# Antibody Fv mutations at the interface with a bacterial uroporphyrinogen III synthase domain

The target was a bacterial tetrapyrrole biosynthesis uroporphyrinogen III synthase domain-containing protein, possibly a single domain of it, with the sequence: MDAVTFTSSSTVRHFVEAGPVPPGAKVVCIGPITARTARGLGLKVTEVAGEYTEDGLIAALVAALGH

The starting Fv, its heavy (H:) and light (L:) chains each numbered sequentially, was: VH: EVKLVESGGGLVQPGGSLSLSCAASGFTFSNHLMTWVRQPPGKALEWLALIWNKVNGDTTEYSASVKGRFTISRDNSQSILYLQMNALRAEDSATYYCTRQHSLSGSGQYWGQGTTLTVSS VL: DIQMTQSPASLSVSVGETVTITCRATKNVYTEVAWYQQKQGRSPQLLVYAASNLADGVPSRFSGSGSGTQFSLRINSLQSEDFGNYYCQHSADNTETFGGGTKLEIK

The predicted pose of the binder on its target:
Amino acid sequence: MDAVTFTSSSTVRHFVEAGPVPPGAKVVCIGPITARTARGLGLKVTEVAGEYTEDGLIAALVAALGH
Amino acid sequence: EVKLVESGGGLVQPGGSLSLSCAASGFTFSNHLMTWVRQPPGKALEWLALIWNKVNGDTTEYSASVKGRFTISRDNSQSILYLQMNALRAEDSATYYCTRQHSLSGSGQYWGQGTTLTVSS
Amino acid sequence: DIQMTQSPASLSVSVGETVTITCRATKNVYTEVAWYQQKQGRSPQLLVYAASNLADGVPSRFSGSGSGTQFSLRINSLQSEDFGNYYCQHSADNTETFGGGTKLEIK
């Protein structure tokens, strides 16, 4: 898995409770609130979408995978 | 088991400086987001600053009320959180608490007992 | 800037009653709201995190609800040890603003 995307803080919490993010996977969040939750749970957030939209998330995902 | 102990409070003149410390034990300090919160006598709680965990670079955020005057920092090897306070004013008089954030949310799960700062001429 | 308007400012009720304290955010904070109890001369204690999750050791008579901009803390069957101050707090941006507090007095 090359990337994990999160669209809400509750999604981050549920994901982390179920298991760790795969090593080397990029973490992409839809917005700063979701990113704050991810960082607080110990995740290294790669990219945060500039807009709270599906298109914004896709753009952030493309940017994360280009690194 | 988790313990947070603030120290360094006291009496300071307006315009002065003071550094607060928070000694942490019972957990892996570098894994946790830490904050400072204050409470003036008889008034509401006020969040001041946070510092991210080591994996997120120990980066910092500040409330507008103290930005530029206060600096939060951490020594992950000694498990100590700091608050450097400069240009102190009467309105900075309060009890100061350090907190360890909850692992699942941006909330203060553990609090110290507080240290009191009085700014008075 | 996201502000939290907490109400009521004070409340005087009898043991056994049910109390609801509310908090309104000026912007969407999703579920990123916590509730605290602070007894006189003591540090705050976390009651609820992420709007509706009860912190460890908190009695089940406490519950939180809400999302978006409207949040509530409910205390069923109030006990004498529940008196004190209650605060809401958001953590939805790069600040963690508290509400103004509610003083709960037991008749």

All structures and binding changes described here were predicted by computer, and none was measured experimentally.

## 1. H:G106->N

H:G106 lay in CDR-H3, and its contacts were unknown because the starting Fv could not be placed reliably on the target. Predicted binding was improved, and this variant became the baseline. The asparagine only grazed target R36 and G40. Such light contact explained little, although replacing a flexible glycine may have steadied the loop.

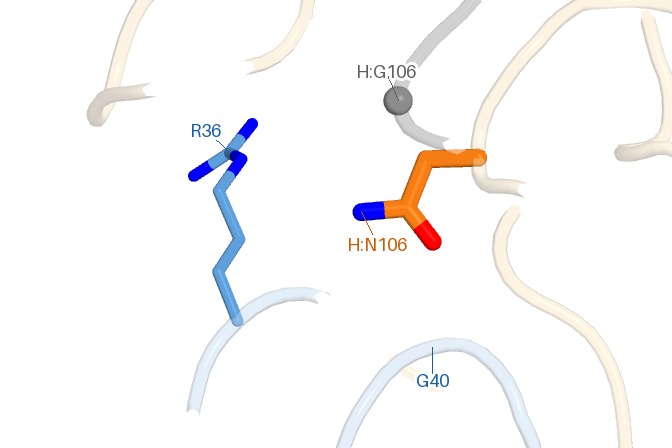
H:G106->N near target R36 and G40, with the old side chain in gray, the new one in orange and target residues in blue. Only one of the repeated predictions is pictured each time, with dashes for its possible hydrogen bonds; the discussion ignores those that don't recur across predictions.

## 2. H:Q101->T

In CDR-H3, H:Q101 hydrogen-bonded to the backbone of target G40. The mutation gave a predicted loss and was dropped. Threonine made no lasting contact, and L:A92 no longer rested against target I33, although H:N106 gained a hydrogen bond to the backbone of target R36. The short, branched side chain probably could not reach as far as the glutamine amide.

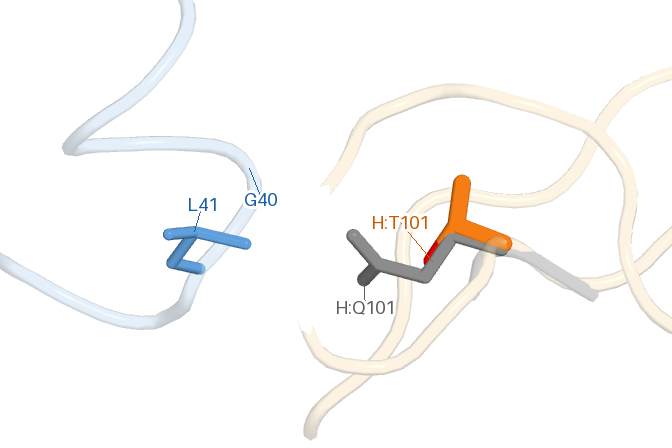
H:Q101->T with target G40 and L41.

## 3. L:A92->W

The methyl group of L:A92, in CDR-L3, lay against target I33. Predicted affinity decreased sharply, and the baseline was kept. The complex could no longer be modelled with confidence. Tryptophan is hydrophobic like its intended neighborhood, but a space suited to alanine was probably too small for an indole ring.

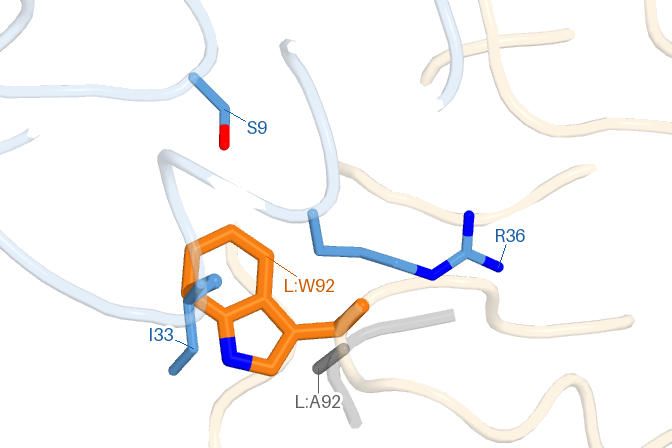
L:A92->W with target S9, I33 and R36.

## 4. H:N56->R

H:N56, in CDR-H2, lay against target R39 and hydrogen-bonded to the backbone of both R39 and target L43, where a helix gave way to a loop. Arginine was strongly disfavored by the calculation and was rejected. No dependable binding mode remained. The mutation likely removed a well-fitted amide while bringing positive charge close to target R39 and K44.

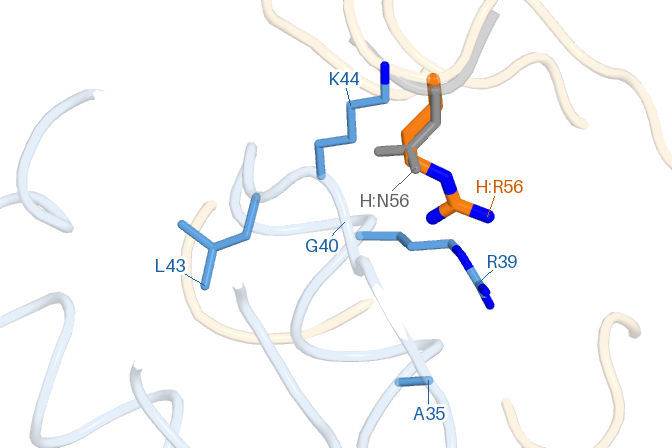
H:N56->R, superimposed on the earlier design's pose, with target A35, R39, G40, L43 and K44.

## 5. H:L33->E + H:Q101->R

H:L33, in CDR-H1, had no consistent contact with the target, whereas H:Q101 supplied the hydrogen bond to the target G40 backbone. Together the mutations produced a large predicted loss, and neither was kept. The placement of the Fv became uncertain. Glutamate may have disturbed the packing around the leucine, or arginine may have suited the arginine-rich target helix poorly, but the two effects could not be separated.

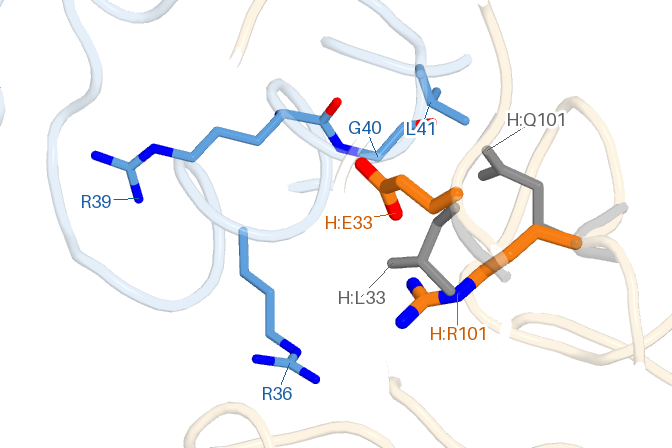
H:L33->E + H:Q101->R, overlaid on the earlier design's pose, with target R36, R39, G40 and L41.

## 6. L:E96->R

L:E96, in CDR-L3, formed a salt bridge with target R36. Reversing its charge greatly reduced predicted binding, so the baseline stood. The model offered no reliable arrangement of the complex. Repulsion between the two arginines was a plausible cause, and this variant did not show whether the salt bridge itself was needed.

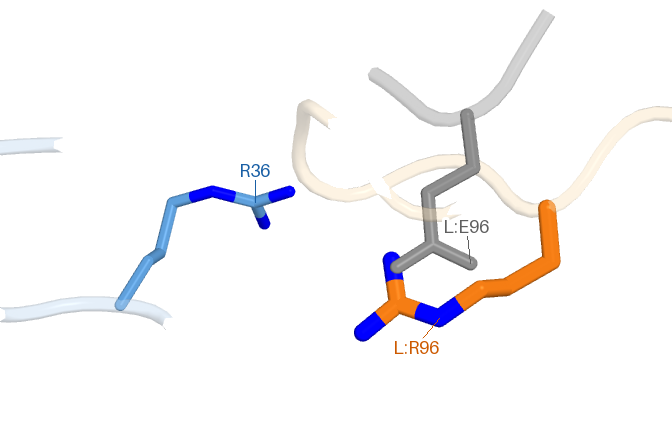
L:E96->R with target R36.

## 7. H:Q101->P + H:L104->D

Both positions lay in CDR-H3. H:Q101 bonded to the target G40 backbone, while H:L104 leaned on target E17 and hydrogen-bonded through its own backbone to target R13. Predicted affinity fell steeply, and the pair was discarded. The Fv no longer docked convincingly. Proline lacks the glutamine amide and constrains the loop, and aspartate would have put a negative charge beside E17. Either could have been responsible.

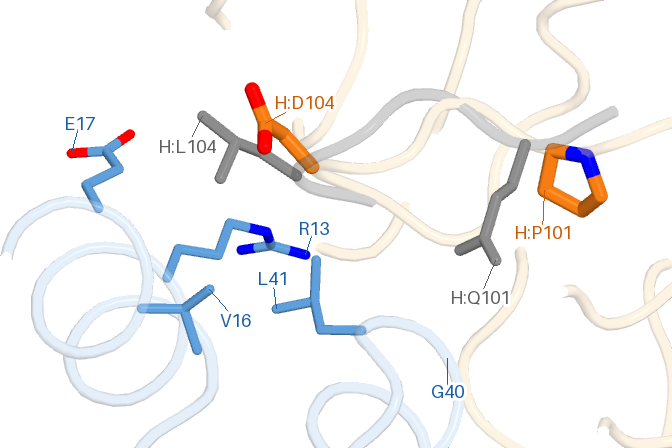
H:Q101->P + H:L104->D with target R13, V16, E17, G40 and L41.

## 8. H:N53->Q

H:N53, in CDR-H2, hydrogen-bonded to the backbone of target R39. Lengthening it by one methylene group was disfavored by the calculation, and asparagine was retained. Glutamine kept that bond, added another to the target G40 backbone and lay against target G42, but L:A92 lost its contact with target I33. The longer side chain may have shifted the Fv, gaining local contacts at the expense of the light chain's fit.

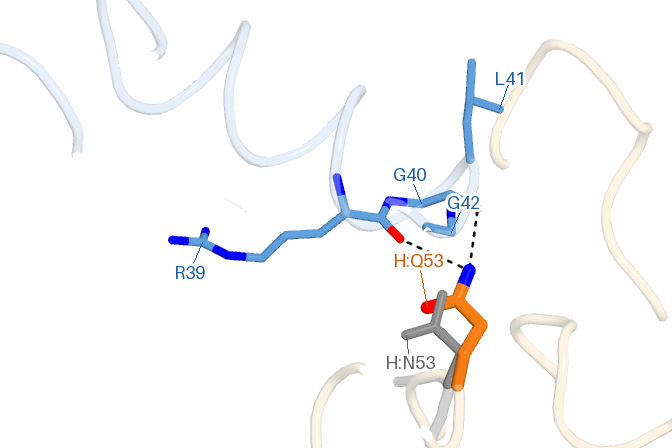
H:N53->Q with target R39, G40, L41 and G42.

## 9. L:N94->W

L:N94, in CDR-L3, made only marginal contact with target R36. The result was a large predicted loss, which left the baseline in place. No trustworthy model of the complex emerged. Tryptophan can stack on arginine, but here its bulk may have crowded the target helix or distorted the CDR.

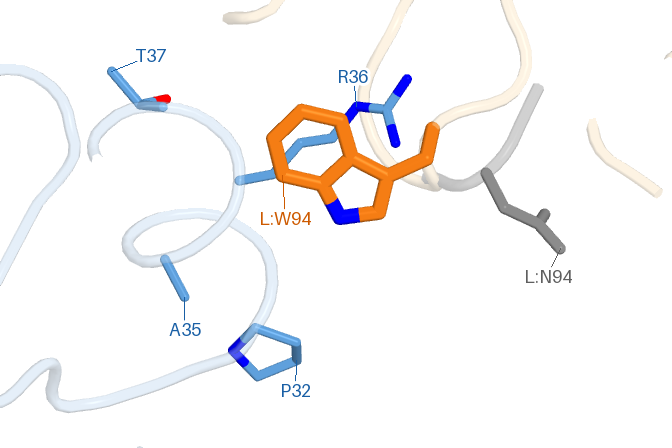
L:N94->W, placed on the earlier design's pose, with target P32, A35, R36 and T37.

## 10. H:S103->T

H:S103, in CDR-H3, just brushed target L41. Predicted binding was essentially unchanged, and the mutation was not adopted. Threonine touched L41 just as lightly, suggesting that its extra methyl group neither filled a useful space nor caused a clash.

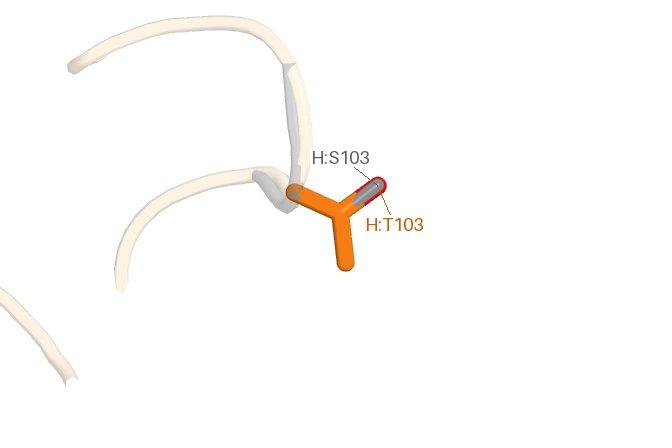
H:S103->T, with no target residue close enough to be drawn.

## 11. H:Q109->G

H:Q109, near the end of CDR-H3, had no persistent contact with the target. Predicted affinity increased, and the mutation joined H:G106->N in the baseline. Glycine likewise stayed clear of the target, but H:N106 now hydrogen-bonded to the backbone of target R36. The effect was presumably indirect, with glycine letting the loop settle differently. That bond was unlikely to be the whole explanation, since it had also appeared with the disfavored H:Q101->T.

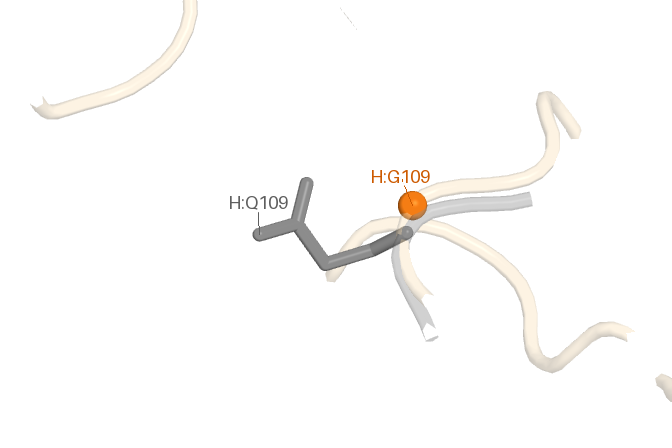
H:Q109->G, with no target residue near enough to be shown.

## 12. H:G57->D

H:G57, in CDR-H2, did not engage the target consistently. The mutation brought a predicted gain and was carried forward. Aspartate formed a salt bridge with K44, in the target loop next to the backbone held by H:N56. The gain probably came from adding a complementary charge at an unused position without displacing other contacts.

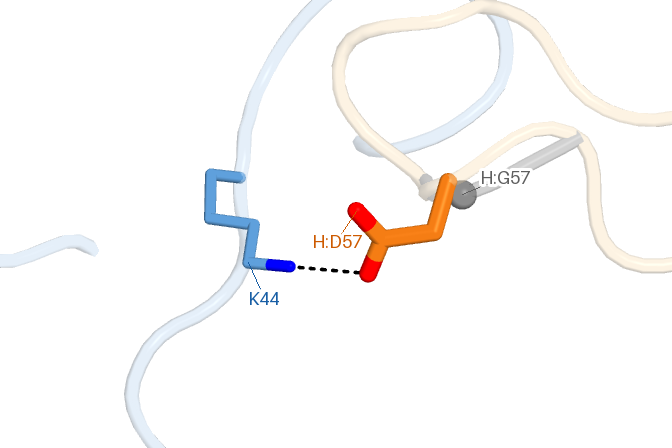
H:G57->D with target K44.

## 13. L:E32->Q

L:E32, in CDR-L1, formed a salt bridge with target R13 and a hydrogen bond with target T37, linking two helical segments. Predicted binding was severely reduced, and glutamate was kept. The Fv lost its well-defined position on the target. Because glutamine is nearly the same size and can still hydrogen-bond, the negative charge was most likely the essential feature.

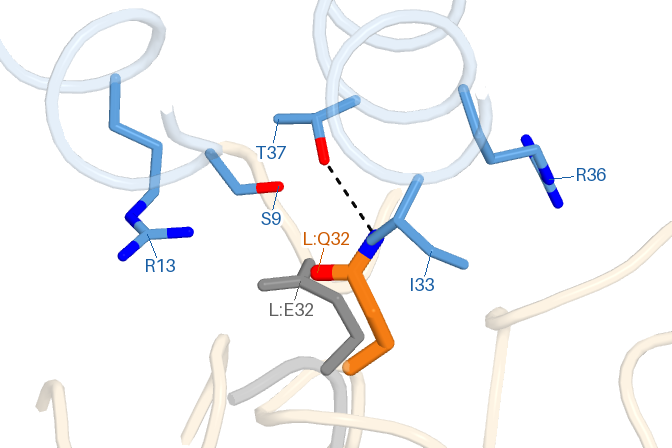
L:E32->Q with target S9, R13, I33, R36 and T37.

## 14. L:N94->Q + L:E96->G

In CDR-L3, L:N94 lightly touched target R36, and L:E96 formed a salt bridge with it. The pair was favored by the calculation and entered the baseline. Glutamine still only skimmed R36, and glycine made no lasting contact. The backbone hydrogen bonds from L:S91 and L:D93 to R36 also disappeared, while L:Y30 came to rest against target Y52.

A rearrangement of the light chain loops may have outweighed the lost polar contacts, although neither mutation could be credited alone. The salt bridge was dispensable in this setting, which suggested that L:E96->R had suffered from the added charge or bulk.

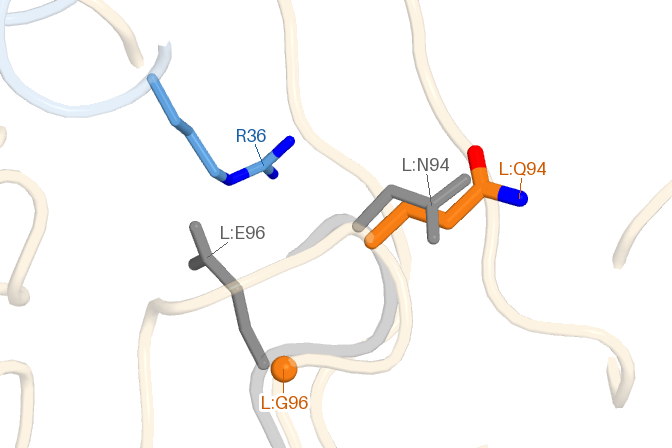
L:N94->Q + L:E96->G with target R36.

## 15. H:L33->I

In the current baseline, H:L33 of CDR-H1 made glancing contact with target G40. Its isomer caused a large predicted loss and was not retained. Isoleucine pressed more closely on G40, and L:D93 regained its backbone hydrogen bond to target R36, but the contact between L:Y30 and target Y52 was lost. Branching nearer the backbone may have tilted the Fv, though these changes did not fully explain the size of the loss.

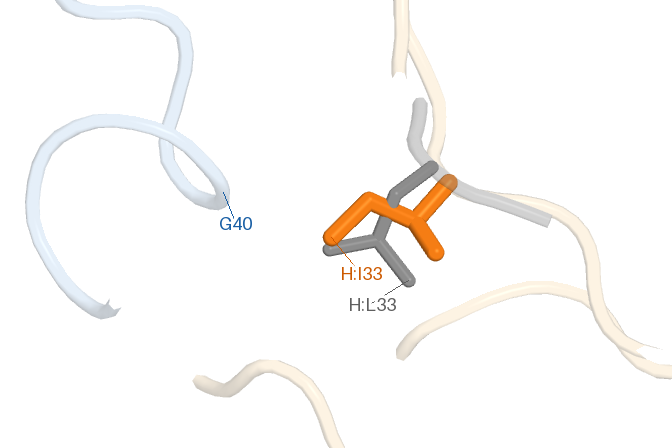
H:L33->I with target G40.

## The resulting design and the preferences of the target

The best design was variant 14, carrying H:G57->D + H:G106->N + H:Q109->G + L:N94->Q + L:E96->G. Its predicted binding was far better than that of the starting Fv, and its interface was modelled with moderate confidence.

Its sequence was: VH: EVKLVESGGGLVQPGGSLSLSCAASGFTFSNHLMTWVRQPPGKALEWLALIWNKVNDDTTEYSASVKGRFTISRDNSQSILYLQMNALRAEDSATYYCTRQHSLSNSGGYWGQGTTLTVSS VL: DIQMTQSPASLSVSVGETVTITCRATKNVYTEVAWYQQKQGRSPQLLVYAASNLADGVPSRFSGSGSGTQFSLRINSLQSEDFGNYYCQHSADQTGTFGGGTKLEIK

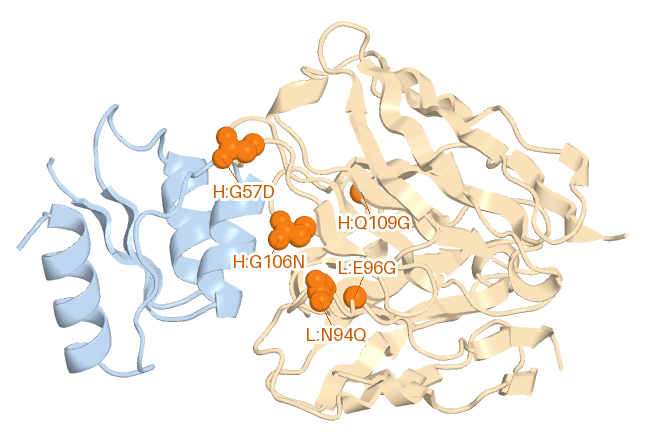
The whole final complex, with the target in pale blue, the binder in pale orange and the side chains that differ from the start as orange spheres.

The predictions favored acidic side chains facing the target's basic residues: L:E32 at R13 and H:D57 at K44. Framework H:E61 also paired with target R36, but was never varied. Along the target backbone from R36 to L43, the favored partners were neutral amides of the appropriate length, namely H:N53, H:N56, H:Q101 and H:N106.

Nonpolar packing completed the modelled interface. The small L:A92 lay against target I33, L:Y30 against I33 and Y52, and H:L104 against E17. Leucine was preferred to isoleucine at H:33, and glycine to glutamine at H:109, away from the target. Further contacts, untested by mutation, came from H:W52 on target R36, R39 and G40, H:V55 on K44, and L:A50 on R13.

The predictions argued against placing arginine near this basic surface, putting tryptophan at L:92 or L:94, neutralizing L:E32, or replacing the amides at H:53, H:56 and H:101. Extra local contacts were not favored when they came with a loss of light chain packing against target I33 or Y52.